# Antibody mutations against a DUF1659 protein

The target is a DUF1659 domain-containing protein from Thermotogota, possibly one domain of a longer chain. The binding site spans a helix, a stretch of strand and nearby loops.

Target sequence: MGLNDPVNVDLTQKVAVLILDTGVLKNEKPVLKRIRFPVLSTATNQQVYDAAYALAEYTEYSVYDIEIQNMDSLDPID

Starting antibody Fv: VH: EVQLQQSGPVLVKPGASVKISCKASGYTFTDSFMHWVRQSNGKSLEWIGRIDPEDGEASYKHNFKDKASLTVDKSSSTAYMELHSLTSEDSAVYYCARLPLDYWGQGTTLTVSS VL: QAVVTQESALTTSPGETVTLTCRSSTGAITESTPANWVQEKPDHLFTGLIAGTSIQLPGVPARFSGSLIGDKAALTITGAQTEDEAIYFCALWIDKEFVFGGGTKLTVL

A model of the two together, with the target as the first chain:
């Protein structure tokens, strides 16, 4: 692996982040909890959103936000 | 891969307390809530409670709140359940399972002999 | 307290479609009382299949699907295989608690 080698992008990990509102305020800001769960690299944004909302129904908290974290490898082309 | 490894079987007398461990590996321990469930011989599963390993906040089914105490040790990625004032009715296999119940520990058999 | 009821046993054959059901004593199962389906195989091996009533968990074979049918939650196995012989538990999240059914023993002959 060297400088200026051409590369491919390889999506190796996709993680959904469910951000929950506890209903508690601190310094007039909501106190949040985060649940992270891996999803298939092929999952669509709508599938991730729907799964995160379904997961939130197993908690006493409401959904504050839903994020996706992607981690990609840059693999050299030989 | 994700594994929840529980402590071994326990045989105790009525009135005792025990502490069951559940060591998590293959994922970030604080990313998900940990649930505890028991299965009595020939019975359905009973939910005991859950703990958020990020801050140690726990909640319990009403009939277990004086029976069980849930804690975590983040440095060892281990969840614990302590059971108090045991009776023969507490004899069961106890499981940890992470939210959304996709991975379960192998179970810990607790026998309370009269 | 809520009681969750499942068939005690069902028998199917390889390649057939079988549907397991889950009913709540408190009323119709809805999206606010989401169902979870868990498989128990020999040696106390528990594995999650479905969460949120219809969300297939990662690694679960495509033949497993979850839905609502009328007032019940359902687990459907489309094209059952001999390895699907197991006990299947339904769990509902009701009033901040999981409530489990008695489990359905599925036999595949």
């Amino acid at each position: 692996m060297g400088l200026n080698d051409p590369v491919n992008v390889d999506l190796t990990q996709k993680v959904a982040v469910l951000i929950l509102d506890t209903g508690v305020l601190k310094n007039e800001k909501p106190v949040l909890k985060r649940i992270r769960f891996p999803v298939l690299s092929t999952a669509t944004n709508q599938q991730v959103y729907d799964a995160a909302y379904a997961l939130a129904e197993y908690t006493e908290y409401s959904v504050y936000d839903i994020e996706i974290q992607n981690m990609d490898s840059l693999d050299p082309i030989d | 891969e994700v594994q929840l490894q529980q402590s071994g079987p326990v045989l105790v007398k009525p009135g005792a307390s025990v502490k069951i461990s559940c060591k998590a590996s293959g994922y970030t321990f604080t990313d998900s809530f940990m649930h505890w469930v028991r299965q009595s011989n020939g019975k359905s599963l009973e939910w005991i409670g859950r703990i958020d390993p990020e801050d140690g906040e726990a909640s319990y089914k009403h009939n277990f709140k004086d029976k069980a105490s849930l804690t975590v040790d983040k440095s060892s990625s281990t969840a614990y359940m302590e059971l108090h004032s045991l009776t023969s009715e507490d004899s069961a296999v106890y499981y940890c399972a992470r939210l959304p119940l996709d991975y379960w520990g192998q179970g810990t058999t607790l026998t309370v002999s009269s | 307290q809520a009681v969750v009821t499942q068939e005690s046993a069902l028998t199917t054959s390889p390649g057939e479609t079988v549907t397991l059901t889950c009913r709540s004593s408190t009323g119709a199962i809805t999206e606010s009382t989401p169902a979870n389906w868990v498989q128990e195989k020999p040696d106390h091996l528990f594995t999650g299949l479905i969460a949120g009533t219809s969300i297939q968990l990662p690694g679960v074979p495509a033949r497993f699907s979850g839905s609502l049918i009328g007032d019940k939650a359902a687990l459907t196995i489309t094209g059952a295989q001999t390895e699907d012989e197991a006990i299947y538990f339904c769990a509902l999240w009701i009033d901040k608690e999981f409530v489990f059914g008695g489990g359905t023993k599925l036999t595949v002959l």

Heavy-chain residues are prefixed H: and light-chain residues L:, while target residues have no prefix. Numbering is sequential along each chain and follows no antibody scheme. All structures and binding changes here are computational predictions, not observations. Each step mutates the reference, the best design so far, and is compared with it.

## Around Y58 and P38

What does L:F98M do in CDR-L3? It is predicted to weaken binding. The phenylalanine packs against Y58 on the target helix, whereas methionine only grazes it, and L:P34 loses its Y58 contact too. A flexible chain seems a poor substitute for the flat ring.

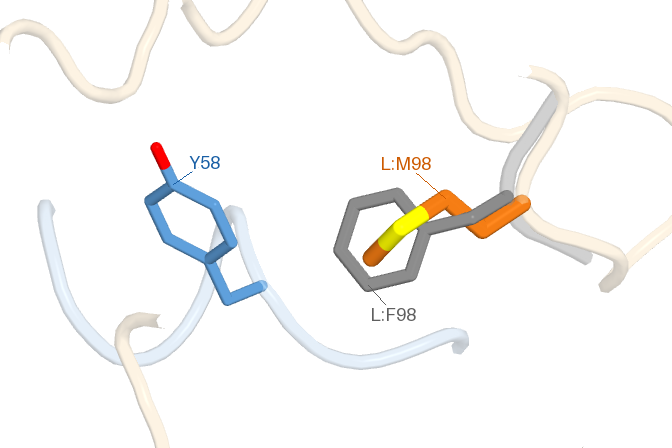
L:F98M beside Y58, with the old binder laid onto the new pose; in close-ups, old side chains are gray, new ones orange and target residues blue. Dashes in these pictures mark polar contacts in a single prediction; the text follows the consensus of the predictions, so the two can differ.

How does H:L99V in CDR-H3 fare together with L:P58S in CDR-L2? The pair ranks far worse. In the reference, the leucine packs against Y58 and the proline brushes P38. The variant cannot be placed reliably on the target, so contacts cannot show which mutation is responsible.

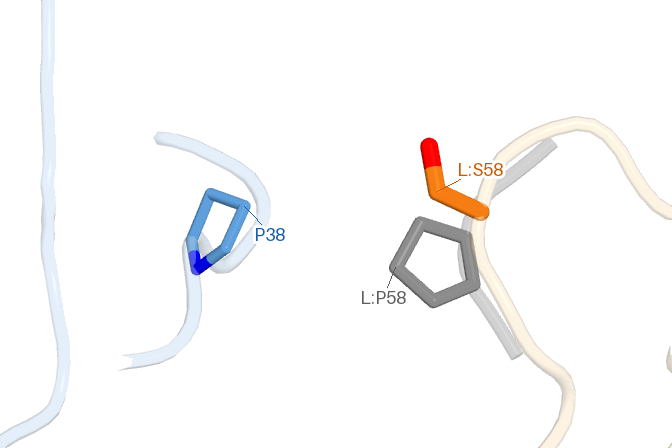
L:P58S near P38, with the variant laid onto the earlier design's pose.

## CDR-H2 and the target's loops

What happens with H:D55W in CDR-H2? Predicted affinity increases. The aspartate has no lasting target contact, while tryptophan packs against V31. Its large ring probably covers a nonpolar patch that the short acid leaves unused. This design becomes the reference.

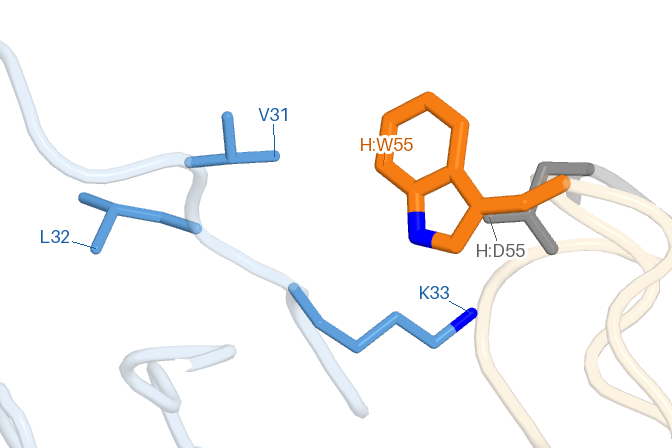
H:D55W with V31, L32 and K33.

Does H:R50Q, in the same loop, make a difference? It ranks about the same, so the reference stays. Arginine forms a salt bridge with E60, which neutral glutamine gives up for a faint touch on Y58. The bridge may add little, as is common when water competes for both charges.

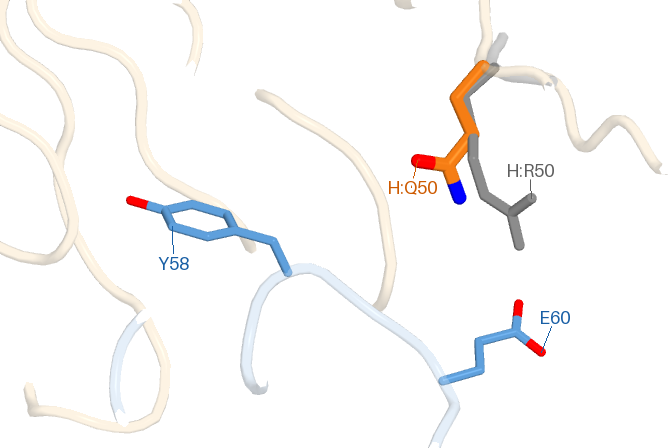
H:R50Q with Y58 and E60.

And H:R50Y? The predicted effect is neutral, and arginine is kept. Tyrosine replaces the salt bridge to E60 with a hydrogen bond. Since glutamine does as well with neither, this position appears tolerant.

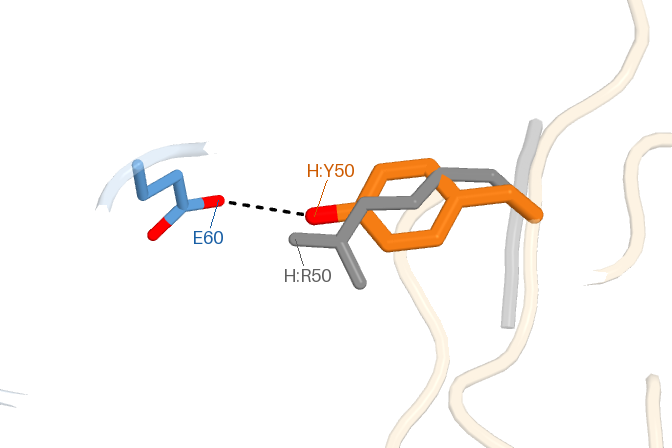
H:R50Y beside E60.

## The light chain and the helix

What comes of L:F98T in CDR-L3? The variant is predicted to bind worse. Threonine hardly reaches Y58, and the backbone hydrogen bond from L:G52 to Y58 gives way to one from L:P34. The small polar side chain probably cannot replace the ring's packing surface.

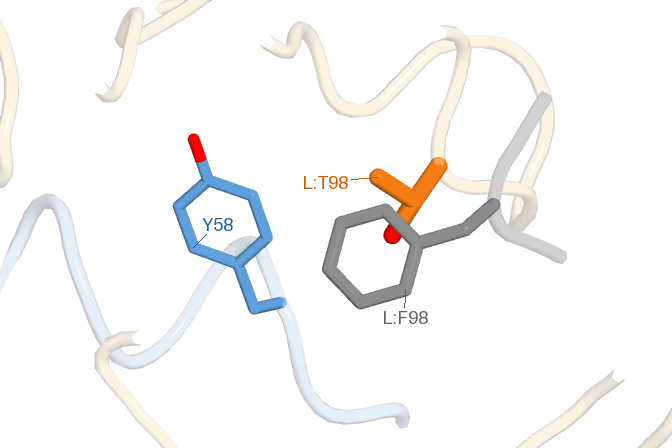
L:F98T beside Y58.

How does L:I55K in CDR-L2 compare? Predicted affinity is essentially unchanged, and the reference stands. Isoleucine packs against A51, while lysine lies against D50 and A54 without forming a salt bridge. Elsewhere H:L99 gains L55, but H:D31 loses its backbone hydrogen bond to R36. These trades may cancel.

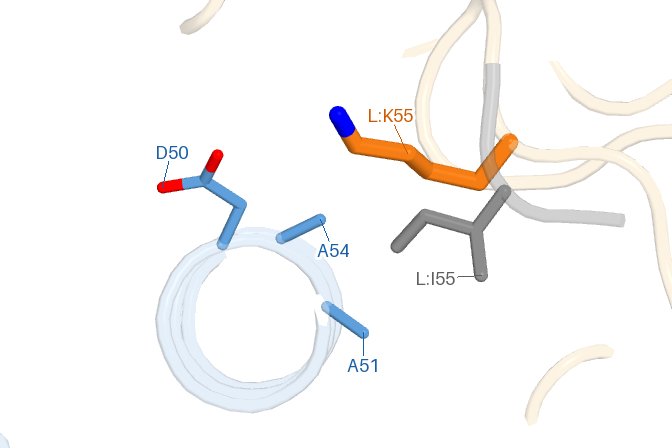
L:I55K with D50, A51 and A54.

What about L:N36F in CDR-L1 combined with L:T53S in CDR-L2? The predicted effect is negative. Phenylalanine packs against L55 and Y58 but cannot make asparagine's hydrogen bond to Y58, and the L:G52 bond to Y58 also goes. Neither residue at L:53 holds a target contact. Lost polar pairing is a plausible cause, though the two mutations are not tested separately.

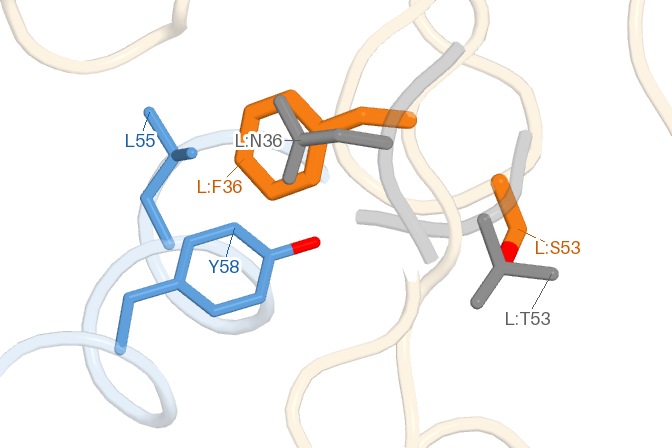
L:N36F and L:T53S with L55 and Y58.

Where does L:P34V in CDR-L1 land? It ranks worse. Proline packs against E57 and Y58, and valine against A54 and Y58. With so much packing retained, the cost may lie in losing proline's restraint on the loop backbone.

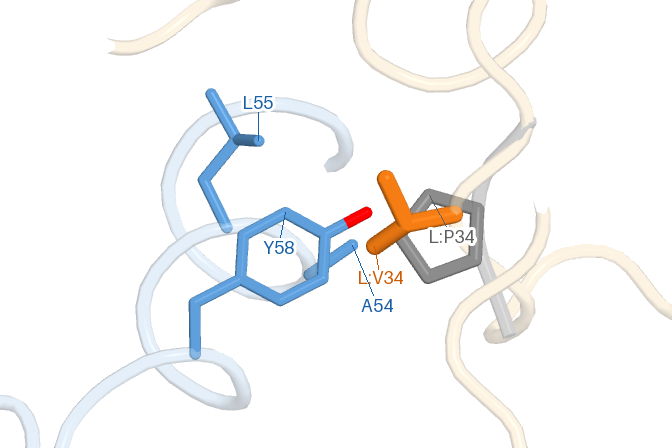
L:P34V with A54, L55 and Y58, the old binder laid onto the new pose.

What does the neighboring mutation L:A35I do? It is predicted to bind far worse. Both side chains merely skim Y58, but the L:G52 hydrogen bond to Y58 disappears. The bulkier isoleucine may displace nearby loops, although the contacts do not explain the size of the drop.

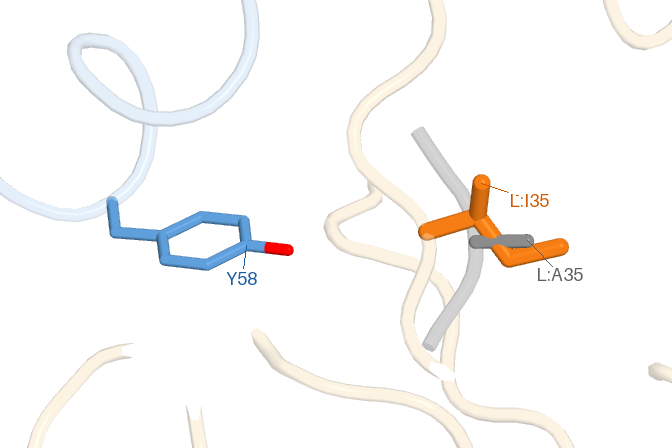
L:A35I near Y58, with the old binder laid onto the new pose.

How does L:P34D fare? Predicted affinity decreases. Aspartate still packs against Y58, but where proline rests on E57 it puts one negative charge close to another. Repulsion probably adds to the loss of loop rigidity suggested by valine.

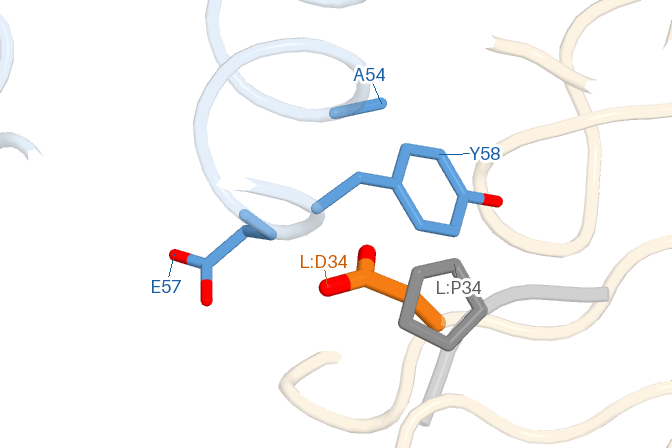
L:P34D with A54, E57 and Y58.

## The strand and the helix face

What follows from H:S32D in CDR-H1? The design ranks worse. Serine has no stable target contact, and aspartate only brushes I35 and R36, forming no salt bridge. Its neighbor H:D31 loses the backbone hydrogen bond to R36. The new charge may unsettle this loop, though L:I55K loses the same bond at no net cost.

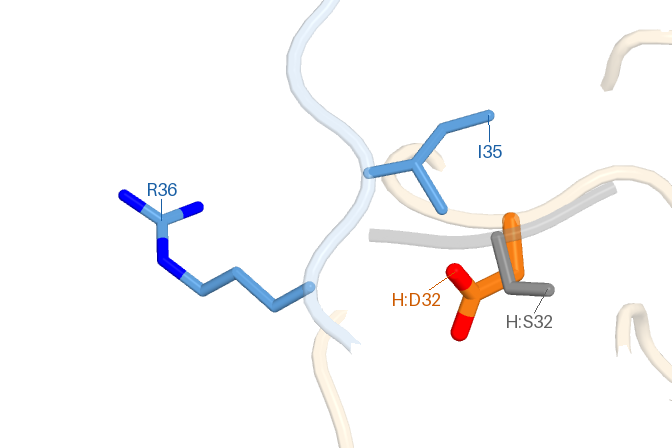
H:S32D near I35 and R36.

What is the effect of L:F98I in CDR-L3? It is predicted to weaken binding. Isoleucine packs against Y58, as phenylalanine does, yet the L:G52 hydrogen bond to Y58 and the packing of H:D31 on R36 are lost. Nonpolar contact alone appears insufficient here.

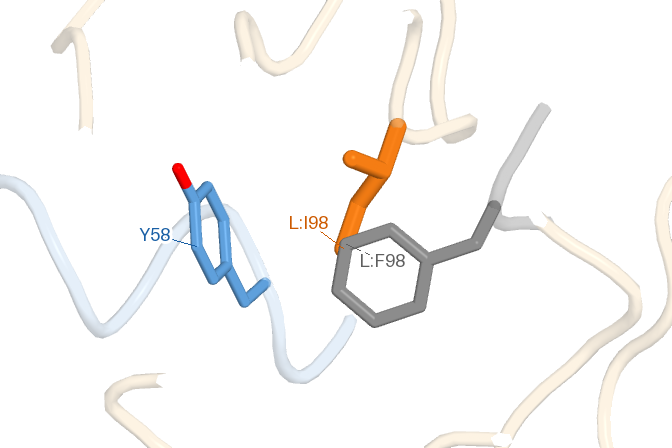
L:F98I beside Y58.

How do H:D102S in CDR-H3 and L:I55M in CDR-L2 do together? They are predicted to strengthen binding, and both enter the reference. Isoleucine packs only against A51, while methionine reaches F37, A51 and L55, a nonpolar patch shared by strand and helix that should suit its long, flexible chain. H:L99 shifts from Y58 to F37, H:P100 picks up Y58, and L:Q56 meets L40. Neither residue at H:102 keeps a target contact, but removing the charge could act indirectly, so the credit belongs to the pair.

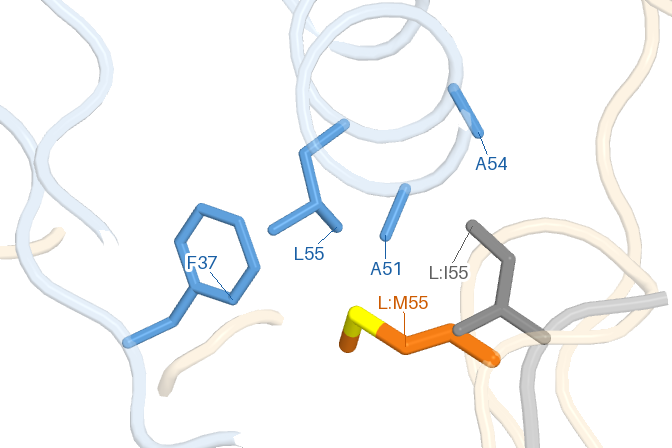
L:I55M with F37, A51, A54 and L55.

What happens when L:P34L in CDR-L1 joins L:M55W in CDR-L2? The combination ranks far worse. Leucine keeps proline's contacts and adds A54, and tryptophan touches the same three residues as methionine. However, L:K96 loses its salt bridge and packing with E60, and L:Q56 leaves L40. Extra bulk or a looser CDR-L1 could shift the fit, and neither mutation can be singled out.

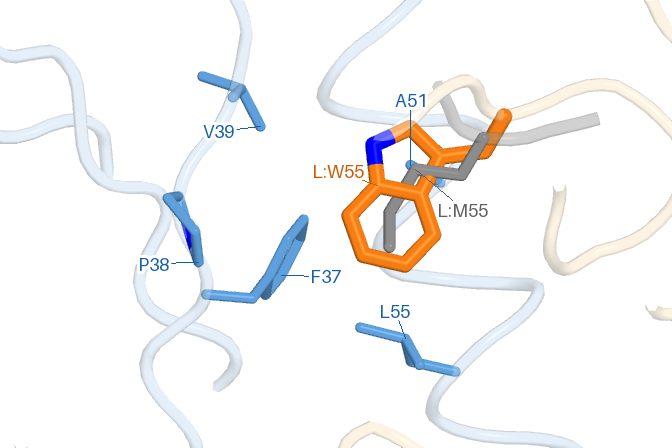
L:M55W with F37, P38, V39, A51 and L55.

And L:F98L in CDR-L3? The predicted effect is negative. Leucine maintains packing against Y58, but the L:G52 hydrogen bond goes, along with the contacts of H:P100 with Y58 and H:L99 with F37. Taken with methionine, threonine and isoleucine, this suggests that the aromatic ring's shape helps seat Y58.

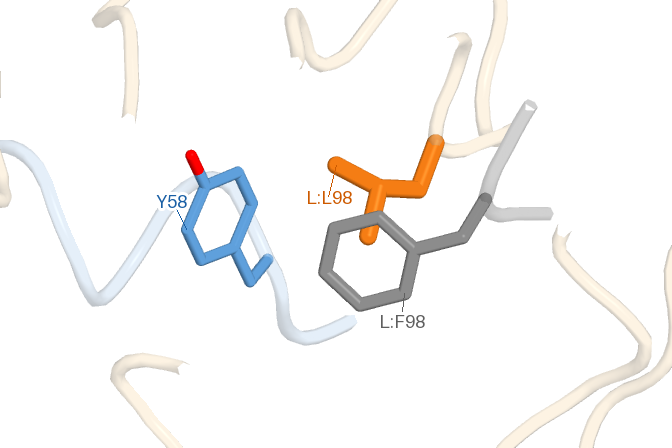
L:F98L beside Y58.

What does H:E54Y in CDR-H2 do alongside L:M55H in CDR-L2? The variant is predicted to bind far worse. Tyrosine gives up glutamate's salt bridge to K33 and scarcely touches that lysine, and H:W55 also loses its packing on K33. Histidine keeps F37 and A51 but trades L55 for V39. A lost charge pair and a polar ring on a nonpolar patch could each contribute.

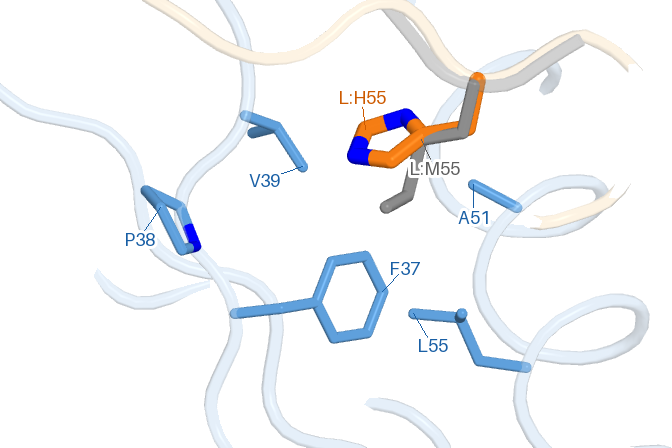
L:M55H with F37, P38, V39, A51 and L55.

How does H:D31E in CDR-H1 compare? Predicted affinity increases, and the mutation is kept. Aspartate packs against R36 and holds it by a salt bridge and a backbone hydrogen bond. Glutamate keeps both bonds, moves its packing to R34 and forms a salt bridge there too. One extra methylene apparently lets the acid reach both arginines. Elsewhere L:P58 gains L40, while L:W93 loses a hydrogen bond to the E57 backbone.

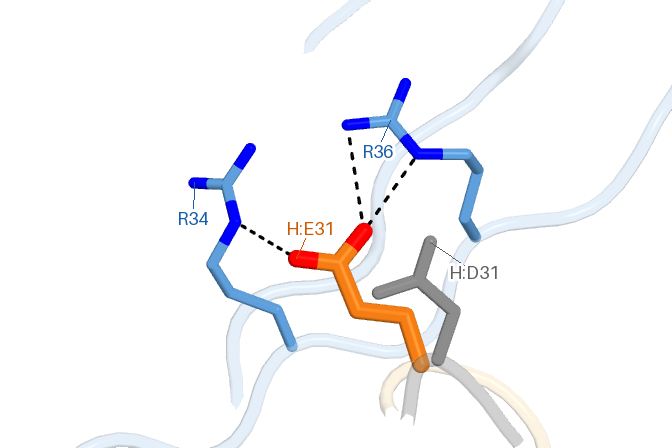
H:D31E with R34 and R36.

## What the target asks of a binder

The best design carries H:D31E, H:D55W, H:D102S and L:I55M. It ranks far better than the starting design, and its interface is predicted with confidence.

Final antibody Fv: VH: EVQLQQSGPVLVKPGASVKISCKASGYTFTESFMHWVRQSNGKSLEWIGRIDPEWGEASYKHNFKDKASLTVDKSSSTAYMELHSLTSEDSAVYYCARLPLSYWGQGTTLTVSS VL: QAVVTQESALTTSPGETVTLTCRSSTGAITESTPANWVQEKPDHLFTGLIAGTSMQLPGVPARFSGSLIGDKAALTITGAQTEDEAIYFCALWIDKEFVFGGGTKLTVL

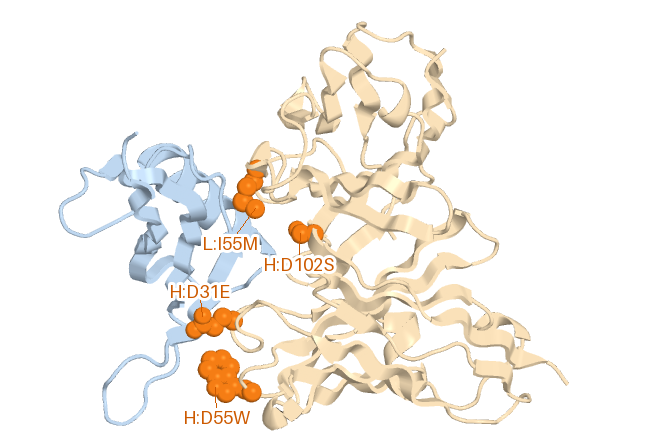
The whole final complex, with the target pale blue, the binder pale orange and side chains that differ from the start as orange spheres.

Around Y58, the predictions favor a close fit: an aromatic ring at L:F98, proline at L:P34, a small residue at L:A35, and hydrogen bonds from L:N36 and the L:G52 backbone. L:W93 and H:P100 complete the packing.

Along the basic strand, they favor well-placed acids, with H:E31 reaching R34 and R36, and H:D52 and H:E54 pairing with K33. Nonpolar patches suit H:W55 against V31 and L:M55 against F37, A51 and L55, though methionine's gain is seen only together with H:D102S. L:K96 pairs with E60, while H:R50 tolerates neutral replacements.

The predictions argue against nonaromatic residues at L:98, bulk at L:35, aspartate at H:32 and an acid facing E57. Rings at L:55 also fare badly, although each is tested only with a second mutation.